# Side-chain swaps in a minibinder against a DUF1573 domain-containing protein

An arginine stood out in a loop of the target, a DUF1573 domain-containing protein, offering a positive charge, hydrogen-bond donors and a long flank to pack against. The binder was an 81-residue miniprotein with two helices. All structures and outcomes here were computed, and none was tested by experiment.

Target sequence: MIRATLRLFILLGLLAFGTHSTQAEPPKGADIELSTSVIDLGEISQDDGKQMVRLTYTNTGDIPLVVTEVRTSCSCMSVEYERGKVLPNERSTINITLNPAKAPKGQYIRVMQIYSTATSGVKRVTVKAQIE

Starting binder: DNHFLKSPFMLMLSRMMKKQALENEKELKKLFDELDAAEERLEKSKSKKERKKIKKEIKDLKIDIKITQAQIIFLYLNIPN

This is the structural model for those sequences.
Amino acid sequence: MIRATLRLFILLGLLAFGTHSTQAEPPKGADIELSTSVIDLGEISQDDGKQMVRLTYTNTGDIPLVVTEVRTSCSCMSVEYERGKVLPNERSTINITLNPAKAPKGQYIRVMQIYSTATSGVKRVTVKAQIE
Amino acid sequence: DNHFLKSPFMLMLSRMMKKQALENEKELKKLFDELDAAEERLEKSKSKKERKKIKKEIKDLKIDIKITQAQIIFLYLNIPN
């Protein structure tokens, strides 16, 4: 009697832990919310030196978020971001550097792509300037 | 902080996993560049036979990208904070 009830408690504990940790309800997933989707630098000169912009993002999902790649379309723009995971409701930054000396004069419009584990897919950020 | 997480061994393991993830990120960038080049070649290609070959190359690159992404994700999810 006692041995059977002890084995039952151990099995119930393992089943409860397993079902709780695997799938009672599917998680919403990771998701990413940017502080902005458009960065407008206004008028800048090719001689003004590097322009640095901080883009903040939040994991609005319910599992950890990982940013795997940030792609730019030209050597005039570079990106730095903290590697690792961003926990639910935590924030992190993407630091963007534009070198106007490497950009053509006139209307500057470039799209940056943020690849991550976000269920909403690839995020796009437009960087705009008038380069003189 | 967890005492187990402050171990010099666990700190070294964390650094090694970050280094591996960064190497995988370099490979991922290379794979995306190769994908972009292959998609450009497909757009310019007119031969039915050549287009089929390029489409297979693109499919294989997309698989390699997904595998590389999964490796990066696994590493970062398992590094202690």

On the binder's first helix, Leu22 and Glu25 lay against that arginine, target Arg83, with Glu25 forming a salt bridge. Binder Leu28 met target Thr68, and binder Phe32 covered target Glu69, Arg71 and Tyr115. Binder Asp33 and Asp36 paired with target Arg71.

From the second helix, Ile72, Ile73, Tyr76 and Leu77 covered a patch around target Pro64, Val66 and Thr68. Each mutant was built from the best binder so far, called the baseline, and compared with it.

## Glu25→Tyr, Leu28→Ile and Asn81→Trp

In a word, the prediction for these swaps was worse, and by a wide margin. Binder Glu25 and Leu28 had engaged target Arg83 and Thr68, while binder Asn81 had grazed target Lys85. The mutant could not be placed reliably, leaving no new contacts to interpret.

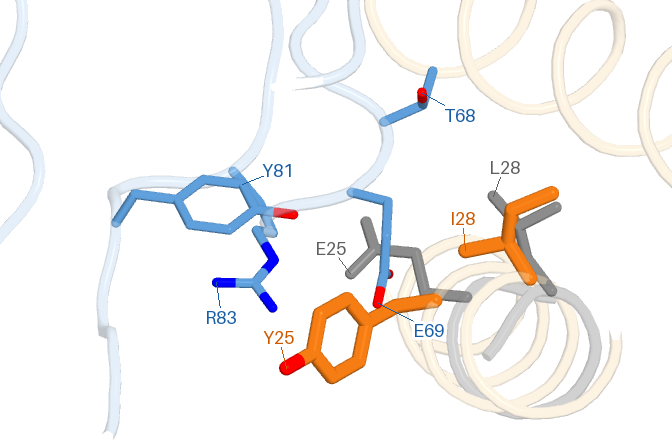
Glu25→Tyr and Leu28→Ile are overlaid on the earlier pose, with old side chains gray, new ones orange, and target Thr68, Glu69, Tyr81 and Arg83 blue. The close-ups each come from a single predicted structure, whose polar contacts are dashed; a bond that most other predictions lack is treated as absent in the text.

## Gln71→Met and Tyr76→Trp

The summary for this pair was a predicted improvement. Binder Gln71 had lacked a steady partner, whereas the flexible, nonpolar methionine rested against target Arg7. Tryptophan kept tyrosine's contacts with target Val66, Arg83 and Gly84. The binder shifted, and its Ile73 left target Val66. Either swap might have supplied the gain, and both entered the baseline.

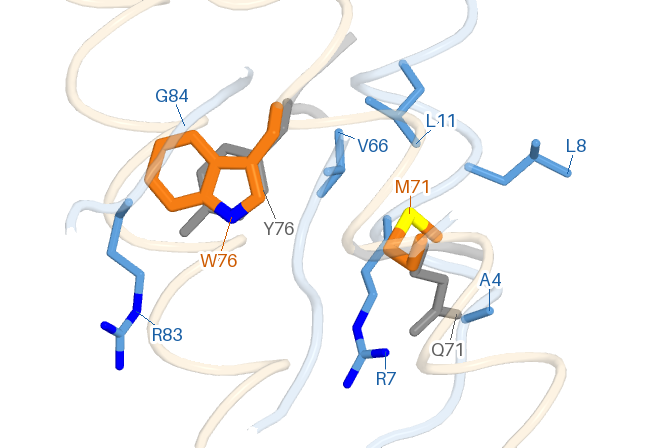
Tyr76→Trp and Gln71→Met appear near target Arg7, Val66, Arg83 and Gly84, with the old binder overlaid on the new pose.

## Met12→Ile, Glu25→Gln and Asp36→Glu

Relative to the baseline, this mutant was predicted to bind far worse. Binder Met12 had no regular partner, but Glu25 and Asp36 had formed salt bridges to target Arg83 and Arg71. One acid was neutralized and the other lengthened. Without a dependable pose, their effects could not be separated.

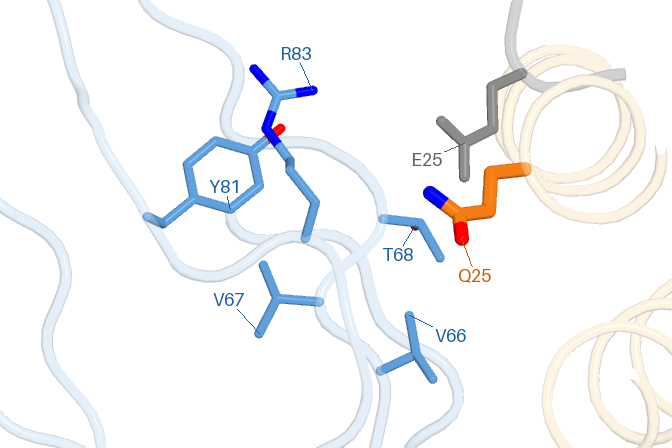
Glu25→Gln is shown with target Val66, Val67, Thr68, Tyr81 and Arg83.

## Leu5→Tyr and Trp76→Tyr

One word for the computed result was worse. Binder position 5 made no lasting contact in either form, and the smaller ring at 76 still met target Val66, Arg83 and Gly84. Binder Ile72 and Asn81 lost their packing against target Thr68 and Lys85, which may have contributed.

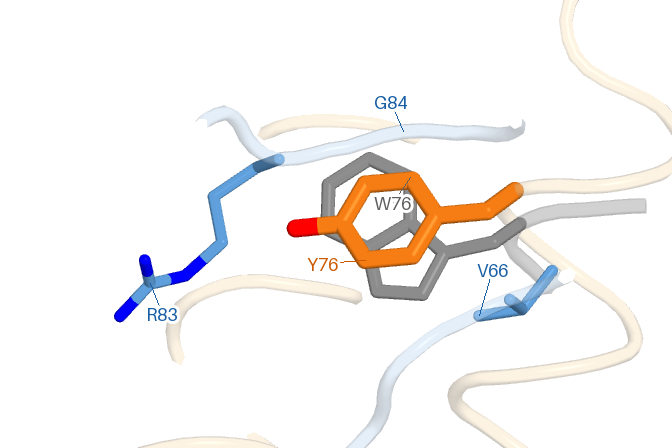
Trp76→Tyr is drawn beside target Val66, Arg83 and Gly84.

## Glu25→Leu, Phe32→Met and Gln69→Arg

These swaps amounted to a large predicted setback. Leucine could not replace glutamate's polar interaction with target Arg83, and methionine removed the ring covering target Glu69, Arg71 and Tyr115. Arginine added charge where binder Gln69 had skimmed target Thr68 and Tyr115. Each was a possible cost, but no trustworthy pose emerged.

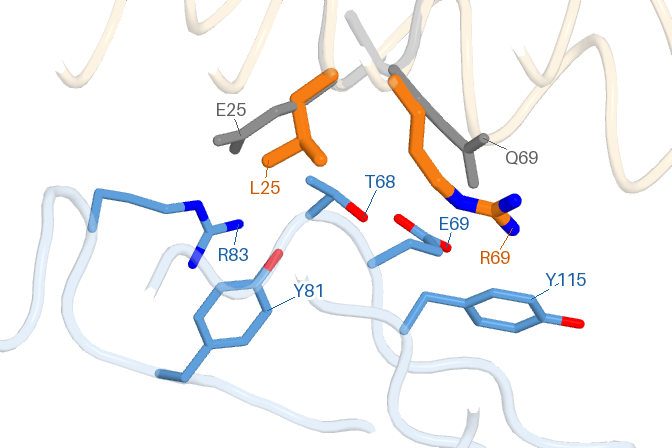
Glu25→Leu and Gln69→Arg are superimposed on the earlier pose near target Thr68, Arg83 and Tyr115.

## Glu25→Val, Ile67→Arg and Leu77→Gln

Against the baseline, much weaker binding was expected. Binder Glu25 had paired with target Arg83, binder Leu77 had covered target Pro64 and Val66, and binder Ile67 had no steady contact. Polar glutamine plausibly suited that nonpolar patch poorly, although the mutant's placement was too uncertain to tell.

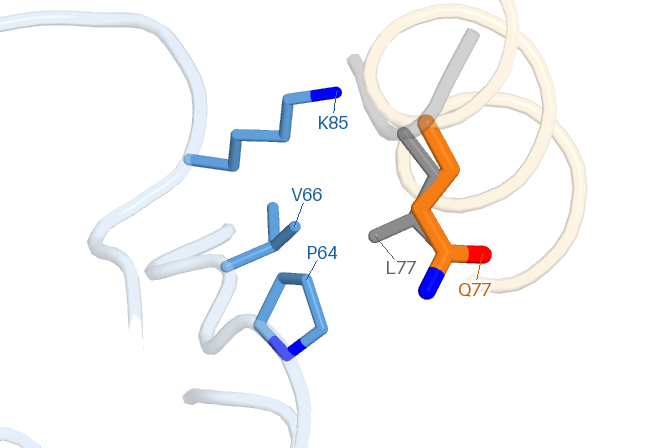
Leu77→Gln is overlaid on the earlier pose beside target Pro64, Val66 and Lys85.

## Leu13→Tyr, Glu27→His and Phe32→Leu

Put briefly, the prediction was far worse. The binder moved, and its Leu32 retained target Arg71 but lost target Glu69 and Tyr115, suggesting that leucine covered less than the flat ring had. Binder position 13 lost a faint contact with target Ile10, while binder position 27 remained unengaged.

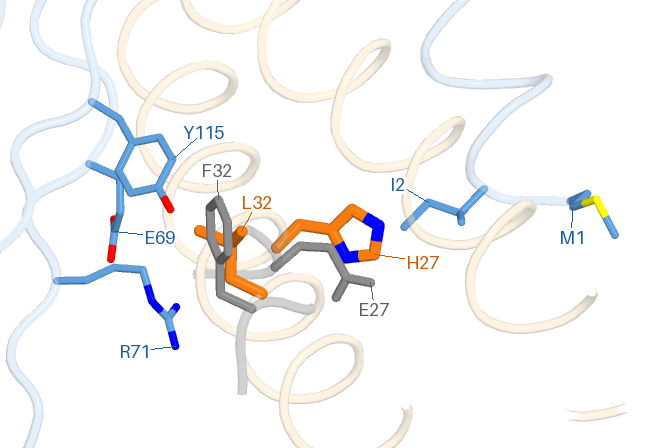
Phe32→Leu and Glu27→His appear with target Met1, Ile2, Glu69, Arg71 and Tyr115.

## Met17→Asn, Phe32→Ala and Ile72→Tyr

The computed verdict was a large setback. Alanine kept none of binder Phe32's contacts, and asparagine gave up methionine's packing against target Leu14. Binder Tyr72 still met target Thr68, but the pose changed, parting binder Leu28 from target Thr68 and binder Asp33 from target Arg71. The first helix appeared to have lost much of its support.

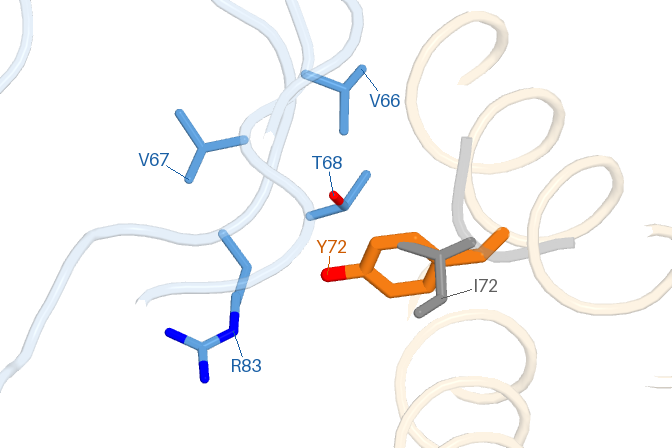
Ile72→Tyr is shown near target Val66, Val67, Thr68 and Arg83.

## Glu25→Ala and Leu77→Gly

Compared with the baseline, this pair was predicted to bind much more weakly. The swaps cut away side chains that had reached target Arg83, Pro64 and Val66, and glycine also tends to destabilize helices. No reliable pose was available to distinguish these explanations.

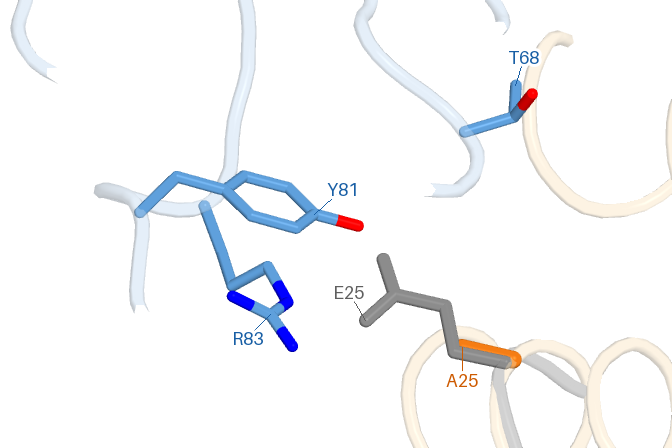
Glu25→Ala is placed on the earlier pose with target Thr68, Tyr81 and Arg83.

## Gln20→Asn, Asp33→Trp and Ile72→Val

In a word, the modelled outcome was worse. Tryptophan forfeited the salt bridge to target Arg71 without finding another partner, and the shorter valine only brushed target Thr68. Binder Glu25 also stopped packing against target Arg83. Any of these losses could have mattered, while binder position 20 stayed unengaged.

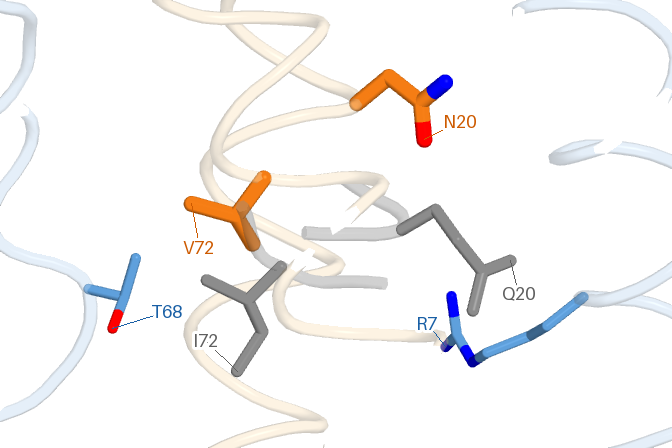
Ile72→Val and Gln20→Asn are drawn with target Arg7 and Thr68.

## Asn24→Val, Gln69→Phe and Phe74→Tyr

The summary here was a predicted setback. Light contacts became fuller packing, with binder Phe69 against target Thr68, Glu69 and Tyr115, and binder Tyr74 against target Leu14 and Phe17. Binder position 24 remained free.

As the binder shifted, its Leu31 and Glu34 reached target Arg3, but its Leu28, Asp33 and Asn81 lost their interactions with target Thr68, Arg71 and Lys85. The new contacts apparently did not repay those surrendered.

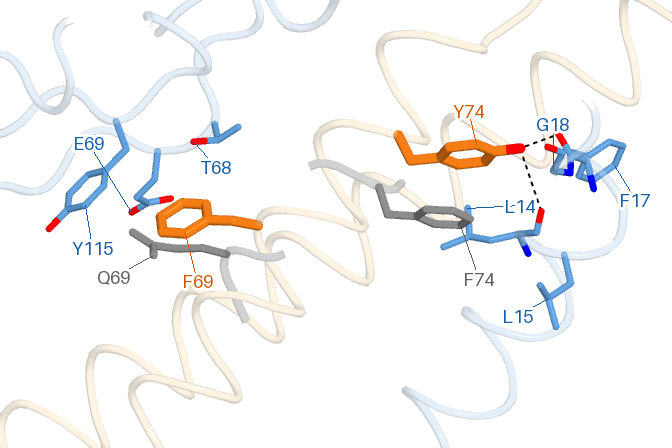
Phe74→Tyr and Gln69→Phe appear near target Leu14, Phe17, Thr68, Glu69 and Tyr115.

## Leu28→Glu and Leu75→Gln

Relative to the baseline, far poorer binding was expected. Binder Leu28 had rested on target Thr68, whereas binder Leu75 had no steady partner. Burying an acid near target Glu69 might have been costly, but the mutant yielded no credible pose to check this.

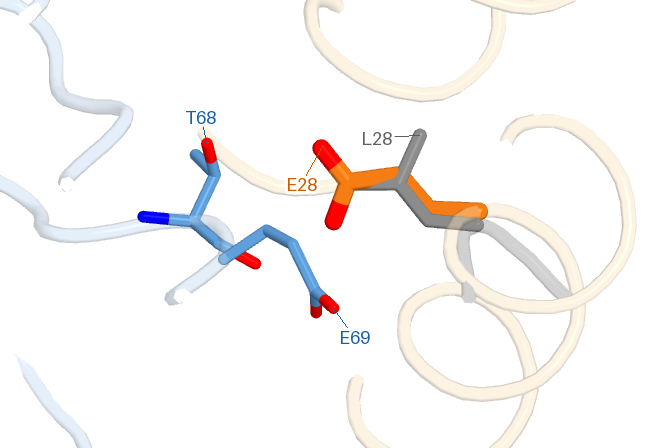
Leu28→Glu is superimposed on the earlier pose beside target Thr68 and Glu69.

## Phe32→Leu and Leu75→Lys

The prediction, in one word, was worse. Binder Leu32 held target Arg71 and Tyr115 but missed target Glu69, again suggesting incomplete coverage. Binder position 75 stayed out of the interface. The pose also moved, and binder Asn81 lost its packing against target Lys85.

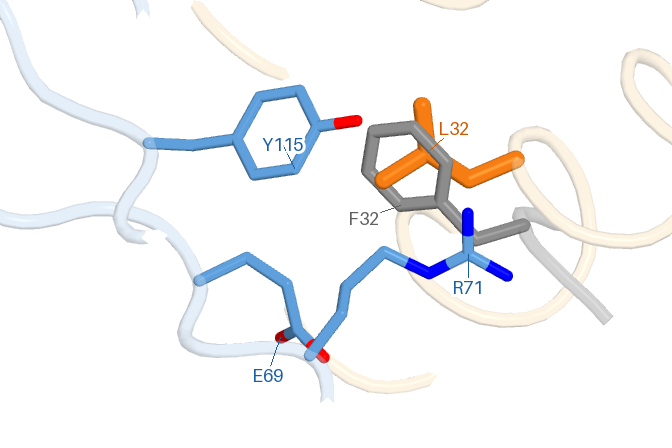
Phe32→Leu is shown against target Glu69, Arg71 and Tyr115.

## Asn24→Tyr and Leu77→Phe

This pair added up to a large predicted setback. Binder Phe77 kept target Pro64 and the backbone hydrogen bond to target Lys85, but lost target Val66 in a shifted pose. The rigid ring perhaps fitted less well than branched leucine. Binder position 24 still had no stable contact.

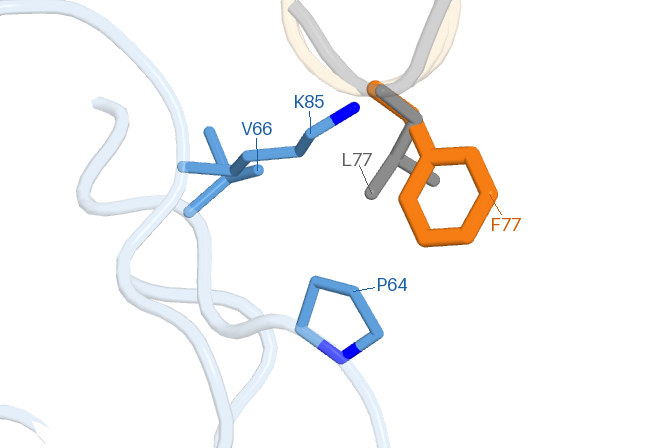
Leu77→Phe is drawn beside target Pro64, Val66 and Lys85.

## Lys29→Tyr, Phe32→Met and Trp76→Tyr

Next to the baseline, this mutant was predicted to bind far worse. Binder position 29 exchanged a salt bridge with target Glu69 for packing, while binder Met32 and Tyr76 kept their predecessors' partners. Binder Leu28 and Ile72 lost their packing against target Thr68, as did binder Asn81 against target Lys85, suggesting a general loosening.

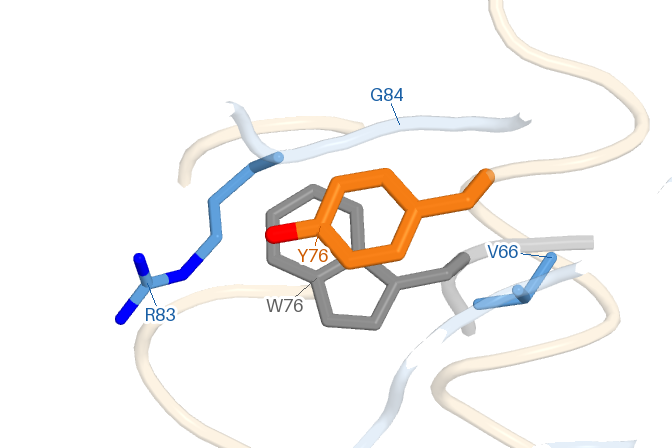
Trp76→Tyr appears with target Val66, Arg83 and Gly84.

## Glu25→Gln, Phe74→Ser and Trp76→Tyr

In a word, the prediction was better. Binder Gln25 gave up the salt bridge but still lay against target Arg83, and it hydrogen-bonded to target Tyr81, Arg83 and the Thr68 backbone. An amide both donates and accepts hydrogen bonds, which plausibly suited these partners.

Binder Ser74 lost a glancing contact with target Leu15, binder Tyr76 kept the same neighbours, and a shift returned binder Ile73 to target Val66. All three swaps were carried forward. None earned sole credit, since Glu25→Gln and Trp76→Tyr had each fared poorly in other company.

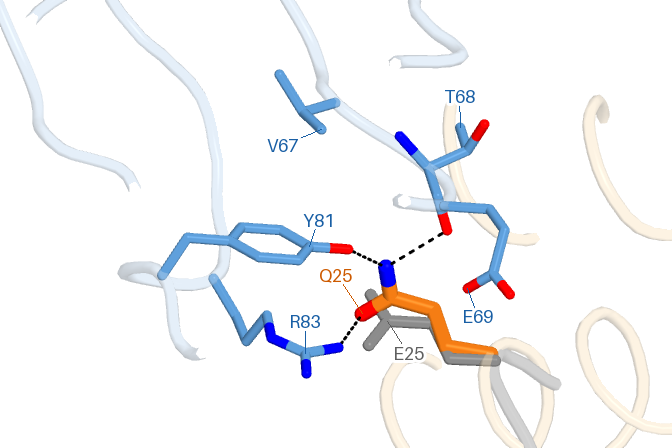
Glu25→Gln is shown among target Val67, Thr68, Glu69, Tyr81 and Arg83.

## The resulting binder

That mutant was the best overall, with a confidently modelled interface and a far better predicted standing than the start. It carried Glu25→Gln, Gln71→Met and Phe74→Ser, position 76 having returned to tyrosine.

Final sequence: DNHFLKSPFMLMLSRMMKKQALENQKELKKLFDELDAAEERLEKSKSKKERKKIKKEIKDLKIDIKITQAMIISLYLNIPN

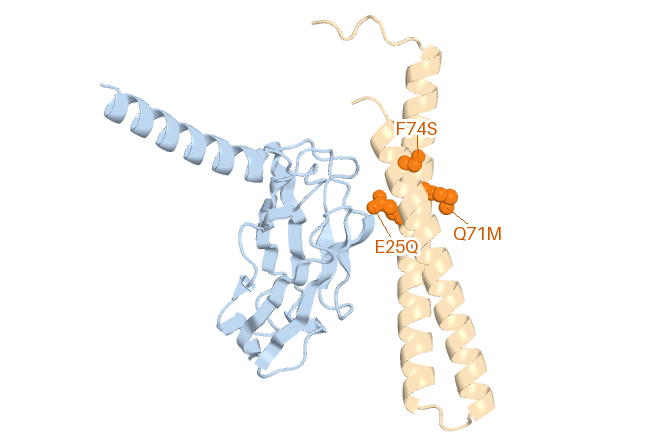
The whole complex shows the target in pale blue and the binder in pale orange, with side chains changed from the start as orange spheres.

## What this target wanted from a binder

Around target Arg83, the predictions favored leucine at binder position 22, a hydrogen-bonding glutamine at 25 in the final combination, and an aromatic ring at 76. Glutamate also served at 25, but every mutant with tyrosine, leucine, valine or alanine there fared far worse, always alongside other swaps.

Along the target's strands, they favored binder Leu28 and Ile73 against target Thr68, binder Phe32 across target Glu69, Arg71 and Tyr115, and binder Asp33 and Asp36 paired with target Arg71. Binder Leu77 suited target Pro64 and Val66 while making a backbone hydrogen bond to target Lys85. Binder Met71 and Ser74 were not among the final contacts, so their contribution remained unclear.

With the caveat that swaps came in groups, the predictions argued against removing the binder's ring at 32, putting an acid at 28, replacing the aspartates or Leu77, and adding bulky rings at the expense of established contacts.